**Glycerol-3-phosphate Regulon Repressor and an 81-Residue Minibinder: A Case Study in Recognition**

The target is the glycerol-3-phosphate regulon repressor from Pseudomonadota, possibly a single domain of it.

Target sequence: MKAGDAIVLDAGTTMIELARQITHLPLRVITSDLHIALFLSEFKQIEVTIIGGRIDDSSQSCIGDHGRRLLQTIWPDLAFVSCNGWDLEKGITAPTEEKAALKRDLMANARRRILLADSSKYGAWSLFNIAPLASLTDIVTDAHLPDKTREALETLSPQLIIAD

Starting binder sequence: QLSRKLLRFLRAISAIIFRSLGFDDDDEEAREAFEEIVDLQAEAAENPGGGGSSVAEAEEKAEAKFDELMERREERRRRRQ

A model of the two together, with the target as the first chain:
Amino acid sequence: MKAGDAIVLDAGTTMIELARQITHLPLRVITSDLHIALFLSEFKQIEVTIIGGRIDDSSQSCIGDHGRRLLQTIWPDLAFVSCNGWDLEKGITAPTEEKAALKRDLMANARRRILLADSSKYGAWSLFNIAPLASLTDIVTDAHLPDKTREALETLSPQLIIAD
Amino acid sequence: QLSRKLLRFLRAISAIIFRSLGFDDDDEEAREAFEEIVDLQAEAAENPGGGGSSVAEAEEKAEAKFDELMERREERRRRRQ
């Protein structure tokens, strides 16, 4: 269709709310989240691809090797992911190995790899690493991030975007 | 109901997506249309008890506004050829 319209959306409640804000845009959305896929499928201007596989009960999203194979064959313009914690030393993390592996794959081939990072979760971490912060292209966070932390992040390669 | 912090987050991210579609910061008309669409959707989200028709109306207005923008953008692209 056109350049710049292919986006990957991670699972989660923040991503569901993002989906509600983009329903008017002509997009090709790739997602593992069953709620996002079903919701966006009702909008004519949006083409939805669900990343299939075994459904994780806690998130109602697909996990496993089938999704990884699909993700290896596409080159999204943007990938939006969230995390349970983010930190300069530990990177972005998730509570299970399968969720961490999927989130890593969601970003792997994307031109821009964008973390949606609540400042209150900075310095928190879960057991499994998704990726180092330096592997991201962008970090979107909020204005409550302490100045010292913001200055340290500004020395890294990702563009730091402060949401007002 | 969406918190003020979450709304700011979503606006920033939606702007990234909007720019990925080819609209830049210098396009004042596109920015105004984008902001109107975001406001309509935020209004619908803040009033979920208003019924499905009011949400559907907001989405219809947002879609129509965006279609107008896309038509003007395509016309400008053809004139530059």
């Amino acid at each position: 269709m056109k350049a710049g319209d292919a986006i990957v959306l991670d699972a989660g409640t923040t991503m569901i709310e993002l989906a509600r804000q983009i329903t008017h845009l002509p997009l090709r959305v790739i997602t593992s989240d069953l709620h996002i896929a079903l919701f966006l499928s009702e909008f004519k201007q949006i083409e939805v691809t669900i990343i299939g596989g075994r459904i994780d009960d806690s998130s109602q999203s697909c996990i496993g090797d089938h999704g990884r194979r699909l993700l290896q064959t596409i080159w999204p313009d943007l990938a939006f992911v969230s995390c349970n914690g983010w930190d300069l030393e530990k990177g972005i993390t998730a509570p299970t190995e399968e969720k961490a592996a999927l989130k890593r794959d969601l970003m792997a081939n994307a031109r821009r790899r964008i973390l949606l990072a609540d400042s209150s979760k900075y310095g928190a971490w879960s057991l499994f690493n998704i990726a180092p912060l330096a592997s991201l292209t962008d970090i979107v966070t909020d204005a409550h991030l302490p100045d010292k932390t913001r200055e340290a992040l500004e020395t890294l390669s990702p563009q730091l975007i402060i949401a007002d | 109901q969406l918190s003020r912090k979450l709304l700011r987050f979503l606006r920033a991210i939606s702007a990234i997506i909007f720019r990925s579609l080819g609209f830049d910061d210098d396009d004042e008309e596109a920015r105004e249309a984008f902001e109107e669409i975001v406001d309509l959707q935020a209004e619908a989200a803040e009033n979920p008890g208003g019924g499905g028709s009011s949400v559907a109306e907001a989405e219809e207005k947002a879609e129509a506004k965006f279609d107008e923008l896309m038509e003007r953008r395509e016309e400008r692209r053809r004139r530059r050829q």

Nothing here was measured in a laboratory: the structures are computed, and each effect is judged from how a structure prediction model scores the interface.

Trial 1. The mutation is K5Q, made on the starting design, which serves as the first template. My guess is that K5Q leaves binding unchanged. Lys5 lies in the binder's helix 1, where it forms salt bridges with target Asp118 and Asp142 and also rests against Asp142. Gln5 keeps the contact with Asp142 but, being uncharged, loses both salt bridges. The acidic pair suits a positive charge, yet the model seems to gain little from it here. The template keeps Lys5.

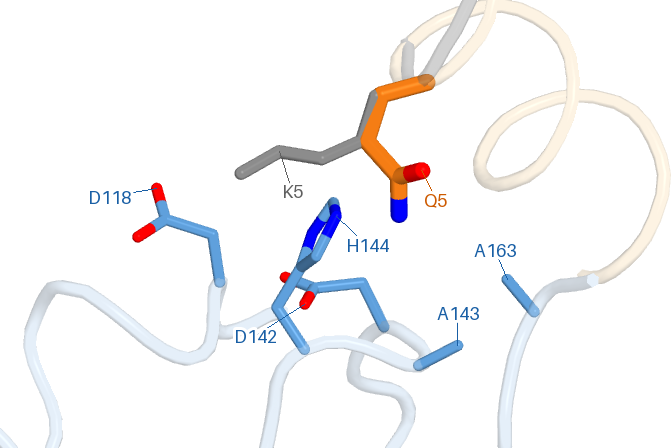
K5Q in close-up, with the old side chain gray, the new one orange and target residues, including Asp118 and Asp142, blue. Each close-up shows one of several predicted models, with close polar atoms joined by dashes; the text counts only contacts that most of the models share.

Trial 2. The mutation is Q41L. Its predicted effect on binding is neutral. Gln41, in the binder's helix 2, touches target Gln21 and hydrogen-bonds to target Thr23. Leu41 still touches Gln21 but cannot make the hydrogen bond. Elsewhere, binder Phe34 gains target Leu25, while binder Ile17 loses target Leu27. Added nonpolar surface may offset the lost polar contact. The template keeps Gln41.

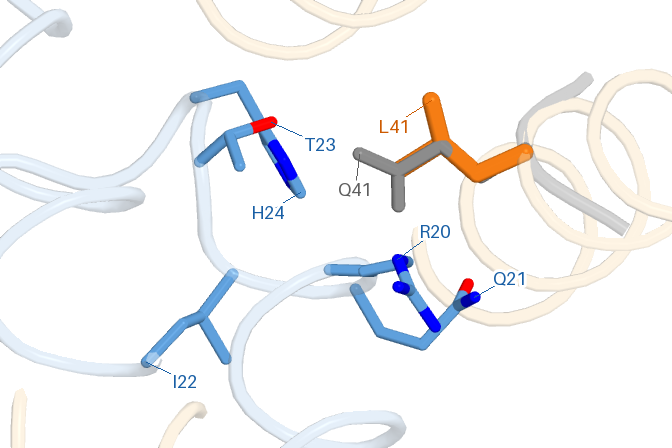
Q41L in close-up, with target residues Gln21 and Thr23 among those drawn.

Trial 3. The mutation is F9I. Adding F9I to the binder should make binding much weaker, according to the model. Phe9, in helix 1, covers target Leu116, Ala117, Val140, Thr141 and Asp142, a largely nonpolar patch with a polar edge. With Ile9 the model no longer places the interface reliably, so its new contacts cannot be read. One likely reason is size: Ile is smaller than Phe and may leave part of the patch unfilled. The template keeps Phe9.

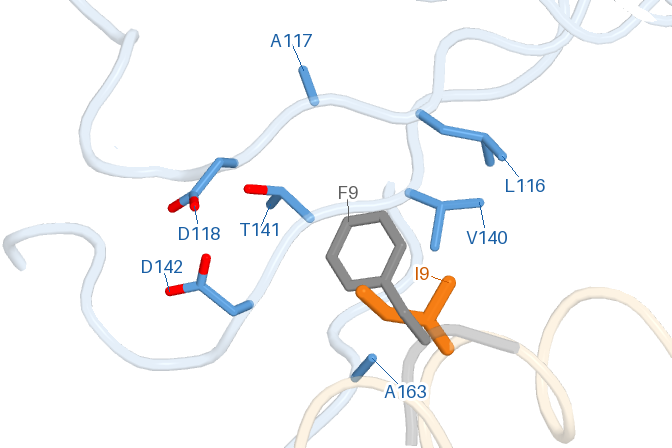
F9I in close-up, with target residues Leu116, Val140, Thr141 and Asp142 among those drawn.

Trial 4. The mutation is E59K. Re: E59K on this binder, it is predicted to bind the target more tightly. Residue 59 lies in helix 3 and has no lasting contact with the target as either Glu or Lys. Other binder residues do shift: Phe34 reaches target Gln21 and Asp67 hydrogen-bonds to target His24, but Arg19 comes near the like-charged target Arg112. Ile17 loses Leu27, Ile37 loses His24 and Gln41 loses Gln21. These mixed changes do not explain the gain. E59K is carried forward into the template.

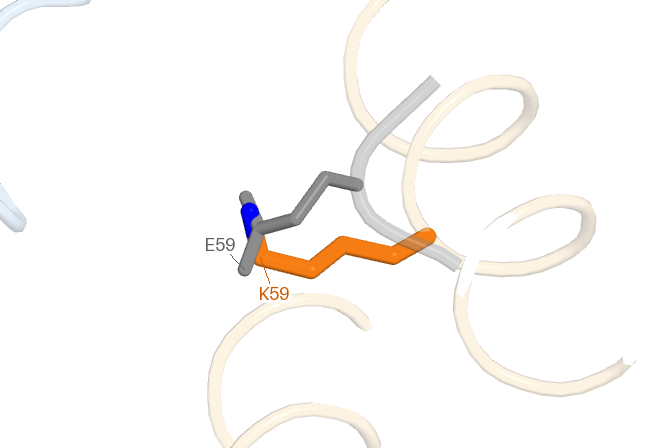
E59K in close-up, with the old binder laid onto the new pose and no target residue close enough to be drawn.

Trial 5. The mutation is I16F. Binding to the target is what is examined for the I16F variant, and the predicted result is a large loss relative to the template. Ile16, in helix 1, sits against target Leu78 and Ile114. Phe16 meets more of the target, touching Phe80, Arg112, Ile114, Asp138 and Ile161, but loses Leu78; binder Leu6 also loses target Glu17. More contacts do not mean a better fit, and the larger ring is probably too bulky here. The template keeps Ile16.

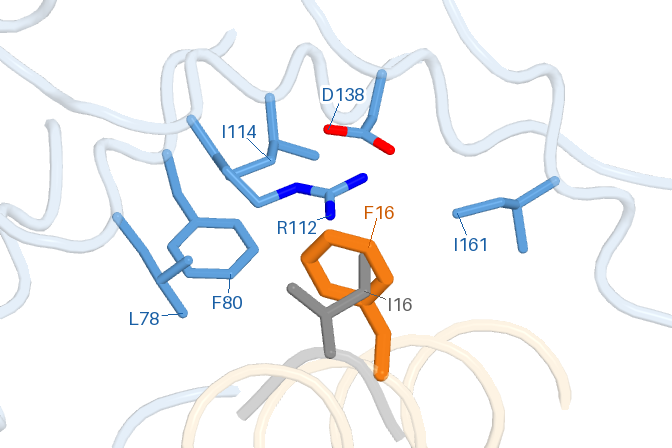
I16F in close-up, with target residues Leu78, Phe80, Ile114 and Ile161 among those drawn.

Trial 6. The mutation is A12F. My guess is that A12F weakens binding, and by a large margin. Ala12, in helix 1, makes a small contact with target Ala163. Phe12 keeps that contact and adds Ile161, but its neighbors in the binder pay for it: Leu6 loses target Glu17, Arg8 loses Ala163 and Phe9 loses Ala117. A large ring in place of a methyl group probably forces the helix out of its best fit. The template keeps Ala12.

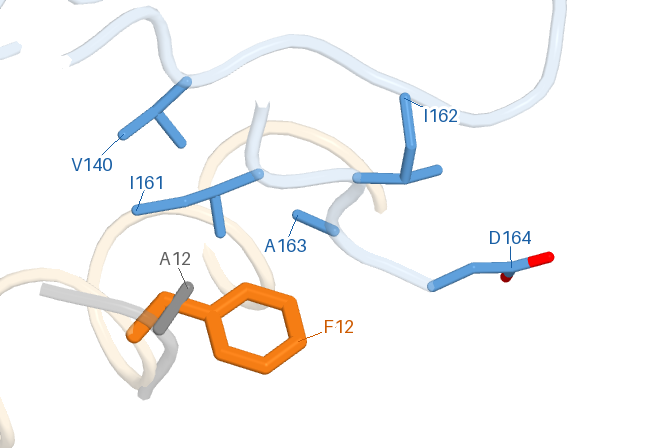
A12F in close-up, with target residues Ile161 and Ala163 among those drawn.

Trial 7. The mutation is R8K. Its predicted effect on binding is neutral. Arg8, in helix 1, lies against target Ala163 and Asp164, and Lys8 touches the same two residues. Both side chains are long and positively charged, which suits a site beside an acidic Asp and probably explains why they are interchangeable. The template keeps Arg8.

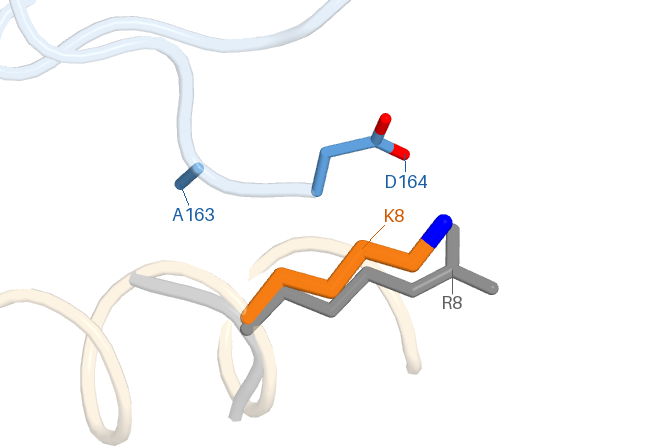
R8K in close-up, with target residues Ala163 and Asp164.

Trial 8. The mutation is I16L. Adding I16L to the binder should make binding no different, by the model's estimate. Ile16 touches target Leu78 and Ile114; Leu16 keeps Ile114 and exchanges Leu78 for Ile161. Leu and Ile are similar in size and equally nonpolar, so one greasy contact may simply replace another, whereas the larger Phe of trial 5 did not fit. The template keeps Ile16.

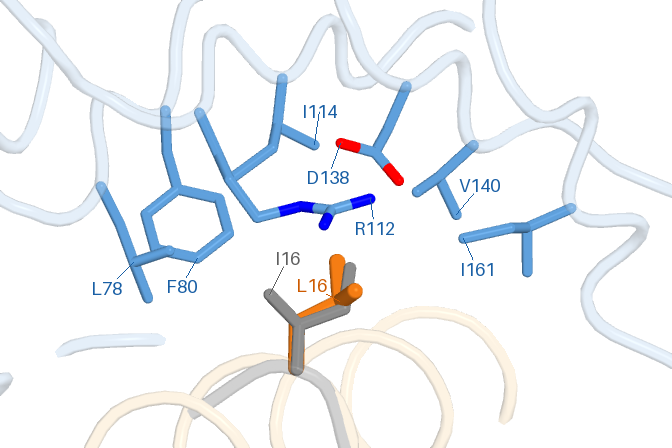
I16L in close-up, with target residues Leu78, Ile114 and Ile161 among those drawn.

Trial 9. The mutation is F23L. Re: F23L on this binder, it is predicted to bind the target more tightly. Residue 23 sits in a binder loop and has no lasting target contact before or after the change. Its effect must therefore be indirect. Binder Ile17 gains target Leu18, Ile22 and Leu27, while Leu6 loses Glu17, Phe9 loses Ala117 and Ile16 loses Leu78. Better burial of Ile17 may contribute, though the losses leave this uncertain. F23L joins E59K in the template.

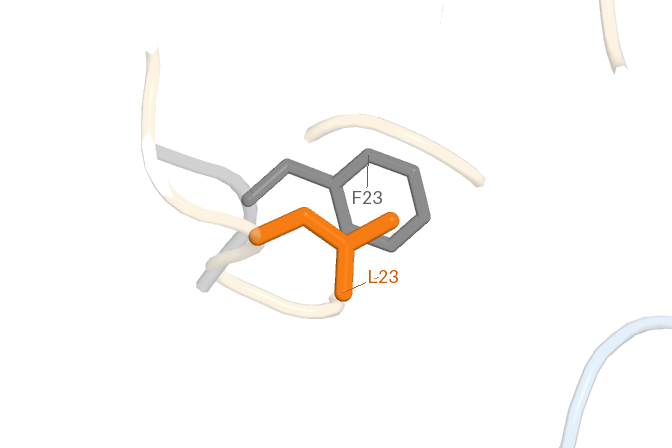
F23L in close-up, with no target residue close enough to be drawn.

Trial 10. The mutation is Q41Y. Binding to the target is what is examined for the Q41Y variant, and the predicted result is a large loss relative to the template. In helix 2, Gln41 and Tyr41 both touch target Gln21. Binder Phe9 gains Ala117, and Ile16 gains Leu78 and Ile114, but Ile17 loses Ile22, and both Leu21 and Met70 lose Pro26. Since the smaller Leu was tolerated in trial 2, the bulk of Tyr is a plausible cause. The template keeps Gln41.

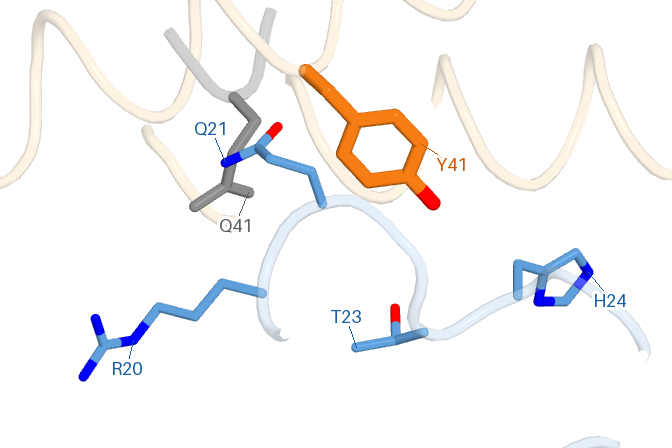
Q41Y in close-up, with target residues Gln21 and Thr23 among those drawn.

Trial 11. The mutation is F9M. My guess is that F9M strengthens binding. In the current template, Phe9 touches target Val140, Thr141 and Ala163. Met9 keeps all three and adds Leu116 and Asp142. Nearby, binder Ile13 gains Val140, Ser14 hydrogen-bonds to Gln21 and Val38 reaches Gln21; Leu10 loses Leu18, Ala12 loses Ala163 and Ile17 loses Ile7. Met is long, flexible and nonpolar, so it may follow this patch more closely than Phe, and reach further than Ile. F9M enters the template alongside E59K and F23L.

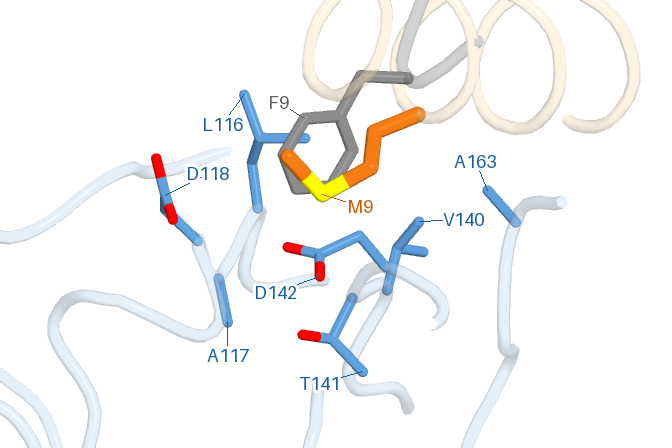
F9M in close-up, with target residues Leu116, Val140, Thr141, Asp142 and Ala163 among those drawn.

Trial 12. The mutation is A42L. Its predicted effect on binding is negative. Ala42, in helix 2, only grazes target Glu17 and Gln21, and Leu42 has no lasting contact at all. The whole binder shifts: Leu2 gains Thr13, Ser3 hydrogen-bonds to Glu17 and Leu6 exchanges Thr14 for Glu17, while Lys5 and Met9 both lose Asp142. The larger side chain probably does not fit between helix 2 and the target in the original pose. The template keeps Ala42.

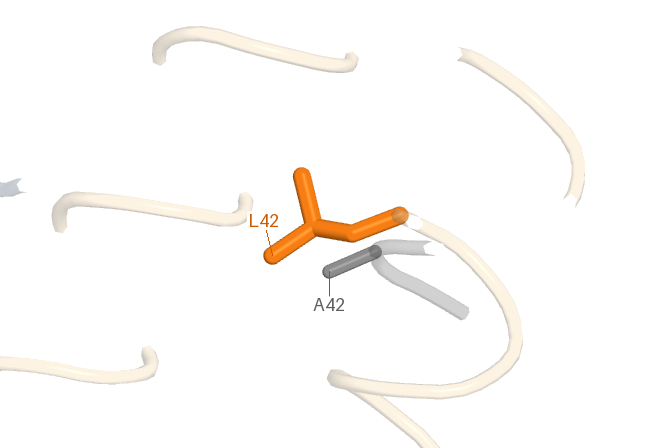
A42L in close-up, with the old binder laid onto the new pose and no target residue close enough to be drawn.

Trial 13. The mutation is I13A. Adding I13A to the binder should make binding much weaker, the model suggests. Ile13, in helix 1, lies against target Leu18, Phe80, Leu116 and Val140. Ala13 still touches the first three but loses Val140. Binder Lys5 gains Asp118 and Leu10 gains Leu18 and Gln21, while Leu6 loses Thr14, Ser14 loses its hydrogen bond to Gln21 and Phe18 loses Leu25. Ala is probably too small to fill this nonpolar pocket. The template keeps Ile13.

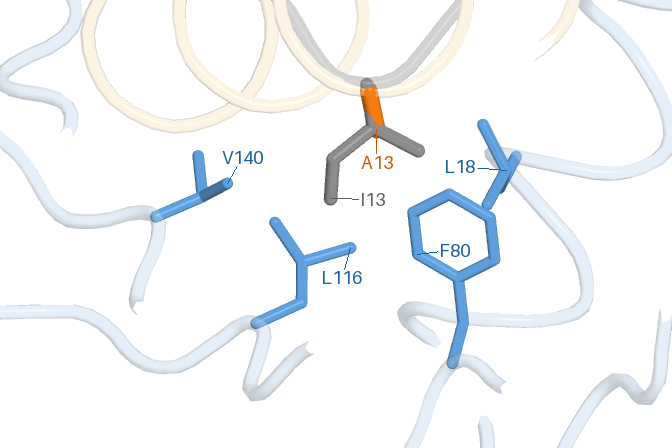
I13A in close-up, with target residues Leu18, Phe80, Leu116 and Val140.

Trial 14. The mutation is G52T. Re: G52T on this binder, it is predicted to bind the target just like the template. Residue 52, at helix 3, has no lasting target contact as Gly or as Thr, so the change probably has little to act on at the interface. The template keeps Gly52.

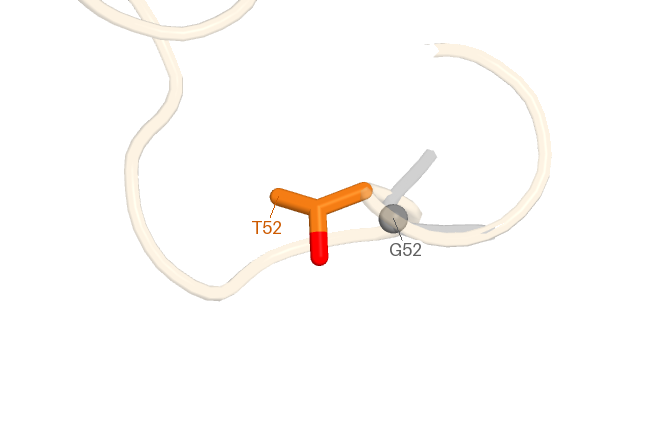
G52T in close-up, with no target residue close enough to be drawn.

Trial 15. The mutation is E57R. Binding to the target is what is examined for the E57R variant, and the predicted result is parity with the template. Residue 57, in helix 3, has no lasting target contact before or after. Reversing its charge therefore matters little here, unlike the Glu-to-Lys change two residues along in trial 4; the contacts do not explain that difference. The template keeps Glu57.

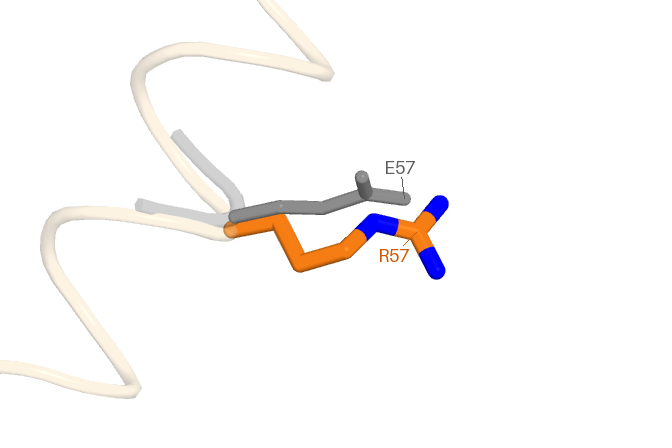
E57R in close-up, with no target residue close enough to be drawn.

Trial 16. The mutation is S14A. My guess is that S14A leaves binding unchanged. Ser14, in helix 1, hydrogen-bonds to target Gln21. Ala14 cannot, and only brushes Leu18 and Gln21, while binder Ile16 gains Leu78. The hydrogen bond probably adds little overall. The template keeps Ser14.

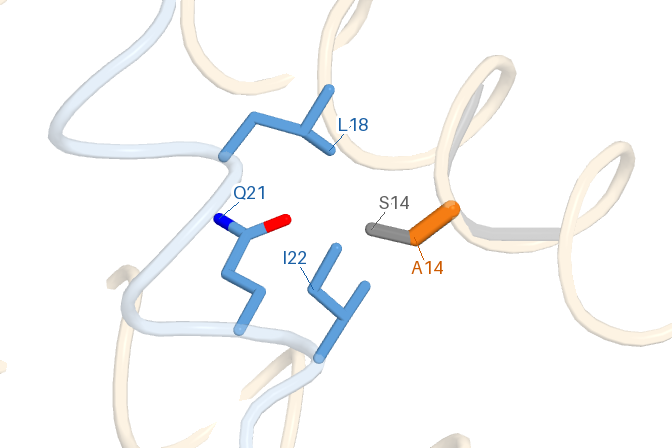
S14A in close-up, with target residues Leu18, Gln21 and Ile22.

The best design is therefore the template formed in trial 11, the starting binder with E59K, F23L and F9M. It is predicted to bind far better than the start, with a confidently modelled interface.

Final binder sequence: QLSRKLLRMLRAISAIIFRSLGLDDDDEEAREAFEEIVDLQAEAAENPGGGGSSVAEAKEKAEAKFDELMERREERRRRRQ

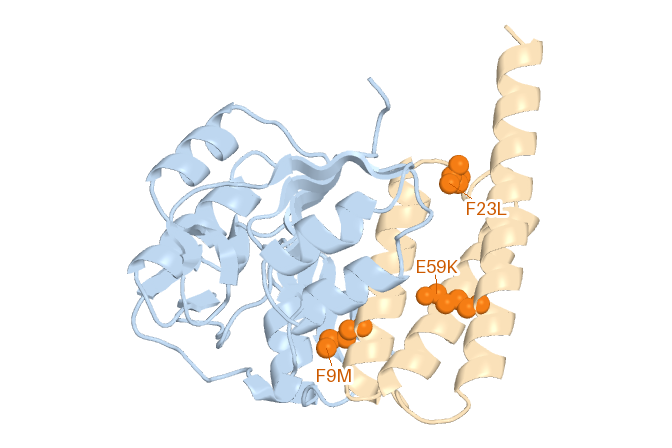
The whole final complex, with the target pale blue, the binder pale orange and the side chains changed from the start shown as orange spheres.

What this target wants from a binder, as far as the predictions show, is a snug nonpolar helix. Helix 1 carries most of the interface. Position 9 favors flexible Met over Phe, and Phe over Ile. Position 13 needs more bulk than Ala, and Ile serves well against Leu18, Phe80, Leu116 and Val140. Position 16 accepts Ile or Leu but not Phe, and position 12 should stay small. Near the target's acidic residues, Arg or Lys suits position 8, while the charge at position 5 appears dispensable. Position 14 tolerates Ser or Ala.

On helix 2, position 41 accepts Gln or Leu but not Tyr, and position 42 favors Ala over Leu. On helix 3, Phe66, Asp67 and Met70 meet target His24, Leu25 and Pro26, though none was varied. Positions 23 and 59 improve the prediction without touching the target, for reasons that remain unclear. Above all, the predictions favor avoiding added bulk where the helices already sit close: extra contacts at positions 12 and 16 came with large predicted losses.